Student: A tryptophan sits on a helix at one end of the site on this aminoacyl-tRNA hydrolase. How does the minibinder meet it?

The target sequence is: MRRLFIIRKDLNLHAGKLAAMVGHCAEGYWLNLFKFFASIGCAKDNEFTTLPVETEDDPDYWMRYRHPLVAAAAKEAHDKGEKYFLFPEEEPRKTVSLALEIPKDIWFEYINDIFTKTICEAKNLNHLMKVVDIAKELGLNEGVDYGFIDDVCKTDLTPEFTDENGVGRCRVGIWFKPLPDEISHKLSKKYQLYKD

The starting binder is: GSEPKNLTDEQISDVLNFARMMYSKRATLEVDGKIYHIDLEKPEARKILKKFYAPNEDSYVFMYTGERGDLIILTIEIQFPKEN

Structure prediction before any mutation:
Amino acid sequence: MRRLFIIRKDLNLHAGKLAAMVGHCAEGYWLNLFKFFASIGCAKDNEFTTLPVETEDDPDYWMRYRHPLVAAAAKEAHDKGEKYFLFPEEEPRKTVSLALEIPKDIWFEYINDIFTKTICEAKNLNHLMKVVDIAKELGLNEGVDYGFIDDVCKTDLTPEFTDENGVGRCRVGIWFKPLPDEISHKLSKKYQLYKD
Amino acid sequence: GSEPKNLTDEQISDVLNFARMMYSKRATLEVDGKIYHIDLEKPEARKILKKFYAPNEDSYVFMYTGERGDLIILTIEIQFPKEN
């Protein structure tokens, strides 16, 4: 398993900017993971559903959380006057659950961030976008298995398109989720390692 | 409102996308006293996932892991008030 990042060489990114773009590529996968948690954890406007804030200063109230670290975090947030999640103490509740089976090796490789990362270069935007054709042939889905880094162009970059919020953007690179090495090599076959 | 609502099509897509990201092929749904075993790689998965409830302002959401052989079992548990 490895992660492939492809970054445009024609943008002439300095070392600091290149490092930031690789950082965005690494985060792009995790941001999709957070969208899932926000979608399930929030009923509206990506806010977490919370209990009534004022459960008062009952010290045993926090011990009703099933996990001690959650209980400690909830008590800390309460003492600071911040939003926190509470257990109801007395009423039976209607419980529903979804349990996903995840391969243990995949789960631990994600959590420990031990996947090898390969950074390749593309000559220009057109060359960068050609990997999308290969990704589609391999059955990879945009926004799930791979995504783009569209920079806001506040410094050295010139906008190349405008997003849905009217913000000028430049497509700098593509990130891929962790993929089997054979699949990653098929994607990177026409892209060389990023060189100074 | 306070009445639980089934997942929207967008929320079902978020579940399926997460499962795909994590190489999750099977899930178990417990809702309204019934247990459903889901093959996440089949189109029928969407129909079964639609039976799940979305959280709302009156619900609690818990996420926790367990181990079963070579699997991590990631559970999303939602608790609603019994009467509204």

Tutor: That is the target's W107, touched by binder M22, T65, I72 and L74. The binder's first helix lies against target L33 and F36, while its first and fourth strands pair with the target strand running from K94 to I102. All structures and outcomes here come from a prediction model, with no binding measured.

Student: Suppose the binder has V to M at position 31, E to I at 67 and F to I at 80. Does it become a poorer binder?

Tutor: No, a better one is predicted, and this candidate becomes the parent. I80 keeps the backbone pairing with target K94 and adds packing against it, plausibly suiting lysine's long hydrocarbon stem. I67 still touches target K104 without the salt bridge, and M31 still rests on target V96. No single edit can take the credit.

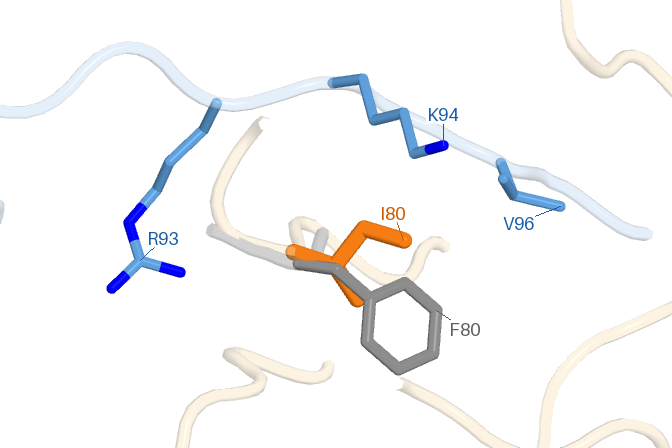
F to I at position 80 near target R93, K94 and V96, with the old side chain gray, the new one orange and target residues blue. In every panel, a dashed line is a polar contact in that particular model; the text counts only contacts that most of the models share.

Student: Do V to I at position 15 and V to T at 61 compromise recognition?

Tutor: No, predicted recognition is about unchanged, so the parent stays. The longer I15 reaches target L98 as well as I40, to no evident benefit. Neither residue at 61 touches the target steadily.

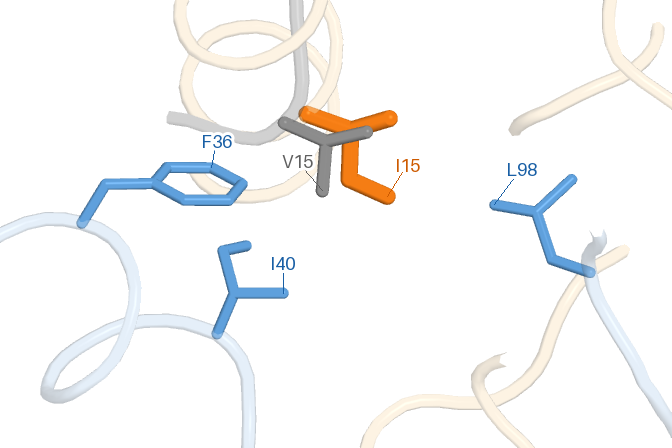
V to I at position 15, with target F36, I40 and L98.

Student: Would Y to E at position 23, Y to R at 60 and I to F at 80 be an upgrade?

Tutor: No, a large predicted downgrade. Y23 touches target M1, P103, I106, K177 and P178, and hydrogen bonds to the P178 backbone. Glutamate keeps only P103 and I106, probably lacking the ring's breadth. R60 also puts positive charge near target R93, and F80 loses the K94 packing.

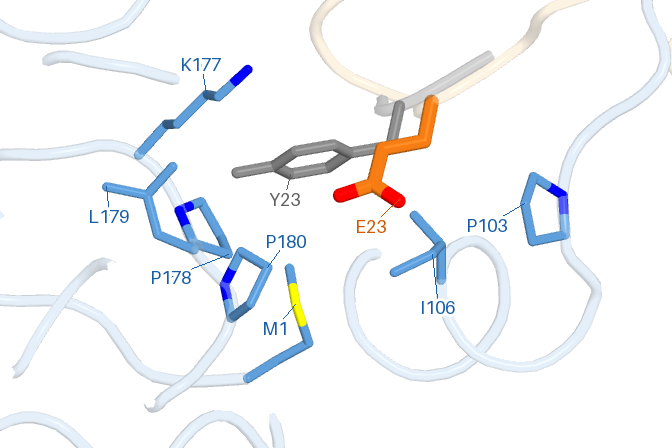
Y to E at position 23, with target M1, P103, I106, K177 and P178.

Student: With A to L at position 27 and D to V at 58, is the binder poorer?

Tutor: Yes, much poorer in the model. L27 adds target L98 to alanine's contact with L100, and V58 merely grazes target G41. But the binder's helix loses its hold on target S39 and the contact between F18 and target F36. Leucine may be crowding it aside.

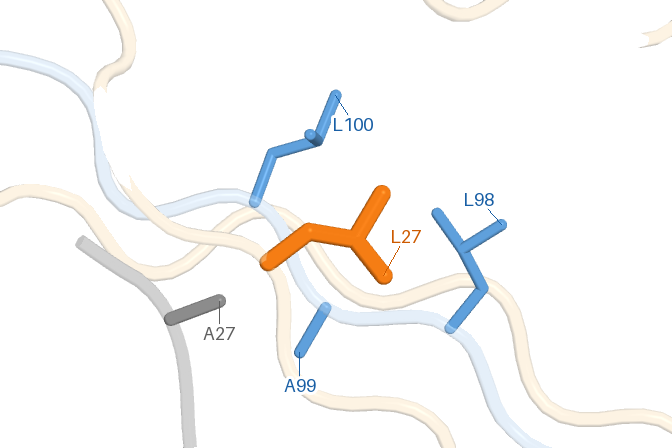
A to L at position 27, with target L98, A99 and L100.

Student: Do P to R at position 55, E to K at 77 and I to T at 80 harm recognition?

Tutor: Yes, predicted recognition suffers. R55 gains a salt bridge to target D45, but reversing the charge at 77 removes one to target R66. The smaller, polar T80 also stops packing against target K94. Either loss could contribute.

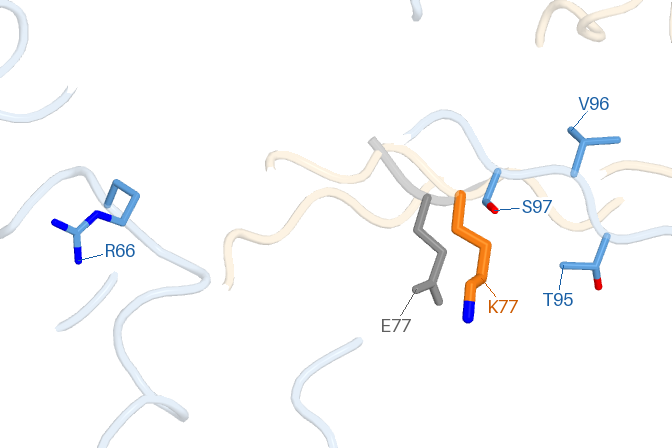
E to K at position 77, with target R66, T95 and S97.

Student: Suppose we swap in D to Y at position 14 and R to L at 26. Is that an upgrade?

Tutor: No, a computed downgrade. Y14 trades the hydrogen bond to target S39 for packing on K35 and F36, and binder F18 loses F36, suggesting that the ring disturbs the helix's fit. L26 retains backbone pairing with target E101 but loses the side-chain contact.

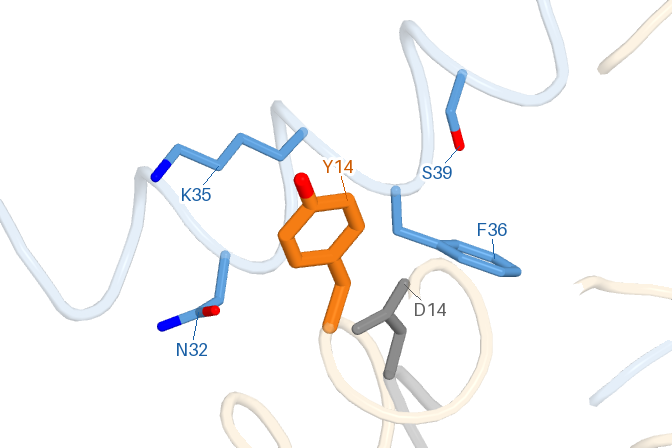
D to Y at position 14, with target K35, F36 and S39.

Student: Would A to E at position 27, E to N at 30 and E to Q at 57 make a poorer binder?

Tutor: Yes, a far poorer one is expected. E27 puts a charge against the target's greasy L98 and L100, which is probably costly. N30 preserves backbone pairing with target S97, and position 57 only brushes the target either way.

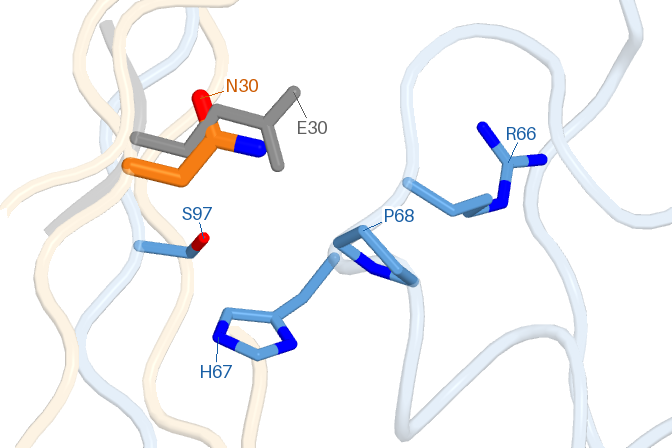
E to N at position 30, with the old binder overlaid on the new pose, near target R66, H67, P68 and S97.

Student: Is recognition compromised by L to F at position 29, Y to R at 60 and I to V at 80?

Tutor: Yes, the model says so. F29 settles onto target V96, and V80 keeps the K94 contacts. R60 trades packing on target P88 for salt bridges to E47 and E89, but lies near the target's positive R93. Repulsion may offset those bridges.

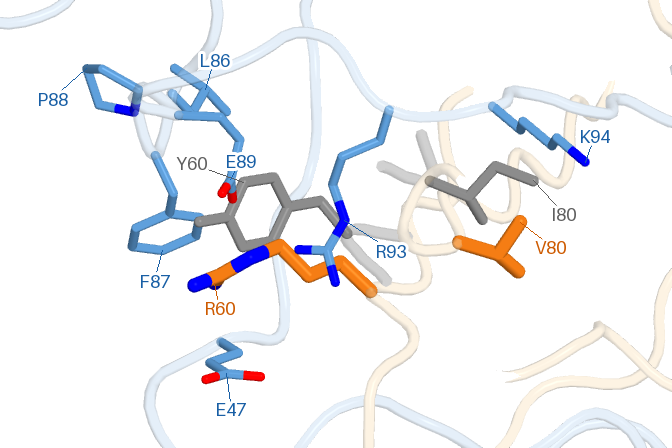
Y to R at position 60 and I to V at 80, with target E47, P88, E89, R93 and K94.

Student: Are F to V at position 18 and E to Q at 77 an upgrade?

Tutor: Yes, a predicted upgrade, and both enter the new parent. V18 keeps target L33, F36 and F37 but releases L100, which binder L74 now packs against, while binder V15 reaches target L98. A smaller side chain may let its neighbours settle closer. Q77 replaces the salt bridge to target R66 with a hydrogen bond to S97. Their separate effects are unknown.

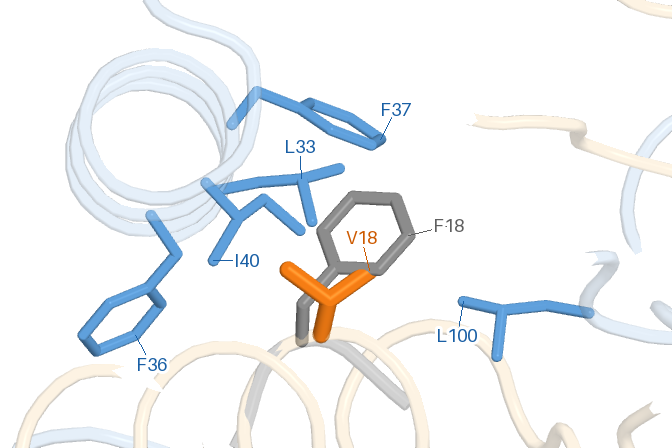
F to V at position 18, with target L33, F36, F37 and L100.

Student: Suppose V to F at position 18 and I to F at 80 are present. Is the binder poorer?

Tutor: Yes, poorer by prediction. F18 regains target L100, but binder V15 loses target L98 and binder L74 loses target F37. F80 gives up packing on target K94 and backbone pairing with R93. Q77 remains, so at least one of the two smaller side chains appears to matter.

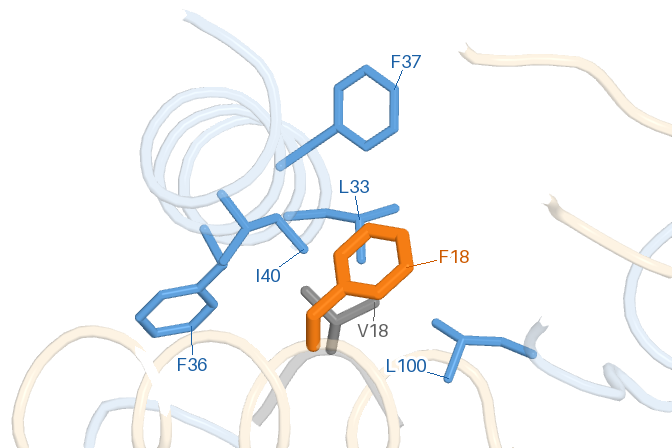
V to F at position 18, with target L33, F36, F37 and L100.

Student: Do L to V at position 29, I to F at 67 and G to V at 69 compromise recognition?

Tutor: Yes, modelled recognition declines. V29 packs on target L98, where leucine makes only glancing contact, but F67 loses target K104. V69 keeps its backbone bond to K104, though valine may strain a loop suited to glycine.

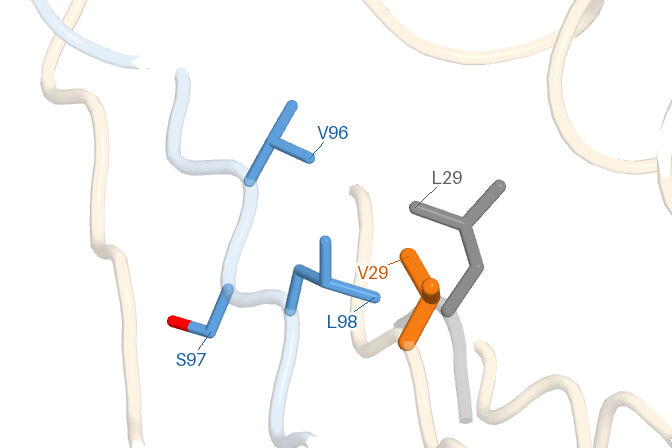
L to V at position 29, with target V96, S97 and L98.

Student: Would swapping in N to Y at position 17 and E to L at 30 improve binding?

Tutor: No, predicted binding falls sharply. Y17 still touches target F36 and V144, and L30 still pairs with target S97. Binder V15 loses target I40 and L98, but the contacts don't really explain so large a drop.

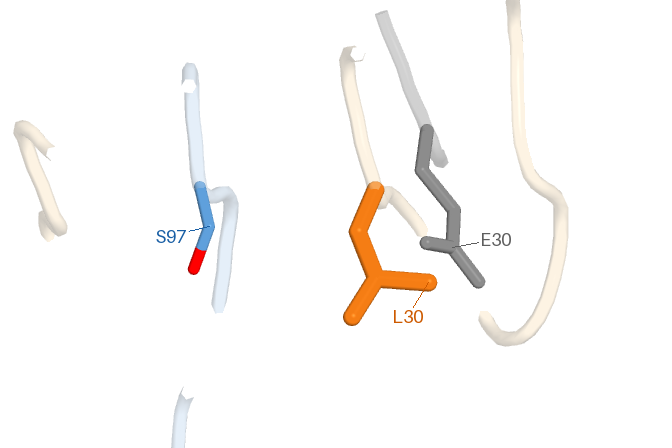
E to L at position 30, with target S97.

Student: With Q to Y at position 11, R to L at 26 and F to Y at 52, is the binder poorer?

Tutor: No, it is predicted to be about as good, and the parent stays. Y11 packs more firmly on target I40, L26 loses a salt bridge to target E101, and Y52 largely withdraws from target V96, S97 and L98. The gain and losses may cancel.

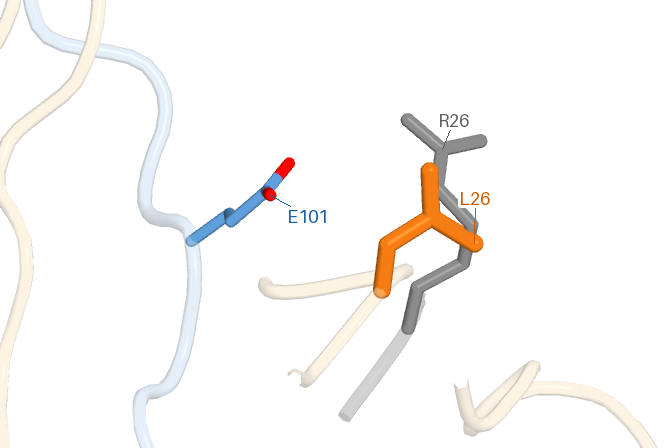
R to L at position 26, with target E101.

Student: Does recognition suffer with R to L at position 20 and F to K at 62?

Tutor: Yes, in the prediction it does. R20 forms a salt bridge with target D145 and hydrogen bonds to the G139 backbone. Leucine packs on target V144 and D145 but can make neither bond. K62 also loosens the contact with target F87.

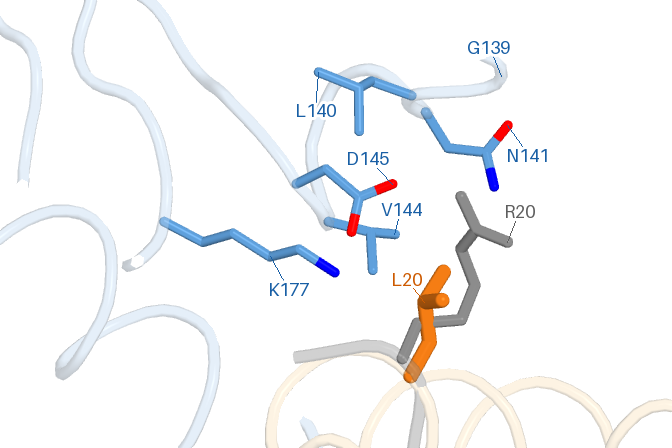
R to L at position 20, with target G139, V144, D145 and K177.

Student: Would R to Y at position 20 and K to Q at 82 be an upgrade?

Tutor: No, a steep computed downgrade. Y20 keeps only the backbone bond to target K177, losing G139 and D145. Q82 adds backbone pairing with target P92 and packing on K94, apparently too little to compensate.

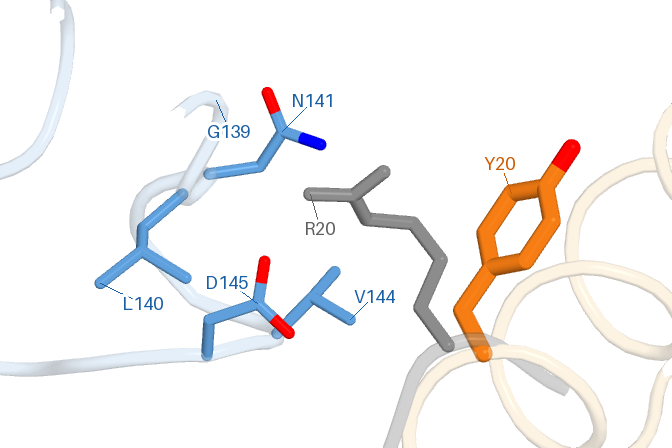
R to Y at position 20, with target G139, V144 and D145.

Student: Suppose the binder carries R to N at position 20 and I to L at 80. Is it poorer?

Tutor: Yes, a poorer one is predicted. N20 hydrogen bonds to target D145 but lacks the charge and misses G139. L80 still packs on target K94, although binder D32 and Y53 lose their bonds to it. Every replacement of R20 comes with another edit, but together they suggest that arginine's reach and charge matter.

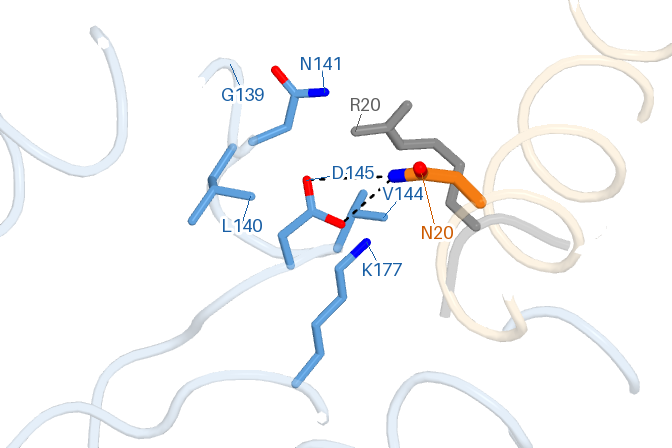
R to N at position 20, with target G139, D145 and K177.

Student: Which design is best overall?

Tutor: The parent carrying V18, M31, I67, Q77 and I80. It is predicted to bind far better than the start, with a confidently modelled interface.

Its sequence is: GSEPKNLTDEQISDVLNVARMMYSKRATLEMDGKIYHIDLEKPEARKILKKFYAPNEDSYVFMYTGIRGDLIILTIQIQIPKEN

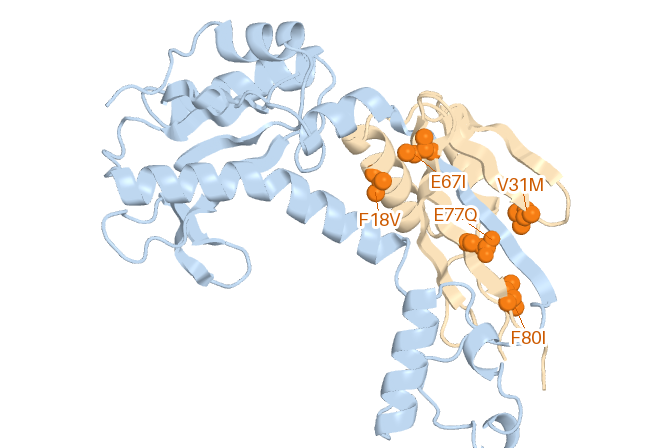
The final complex, with the target pale blue, the binder pale orange and side chains that differ from the start as orange spheres.

Student: So what does this target want from a binder?

Tutor: The predictions favor backbone pairing along both edges of its strand from R93 to I102, through binder positions 26, 28 and 30 on one side and 72, 74, 76, 78 and 80 on the other. The hydrophobic patch of target L33, F36, F37, L98 and L100 seems to suit compact side chains such as binder V18 and A27, with M21, M22 and L74 packed around them.

At the rim, they favor arginine at 20 for target D145 and G139, tyrosine at 23 for the pocket by P178, aspartate at 14 for S39, and isoleucine at 80 against K94. Neutral glutamine works at 77.

They disfavor bulk or charge at 27, phenylalanine at both 18 and 80, and positive charge at 60 beside target R93. Replacing E30 also accompanies large predicted losses, for unclear reasons. Because the edits come in groups, each of these preferences remains an inference.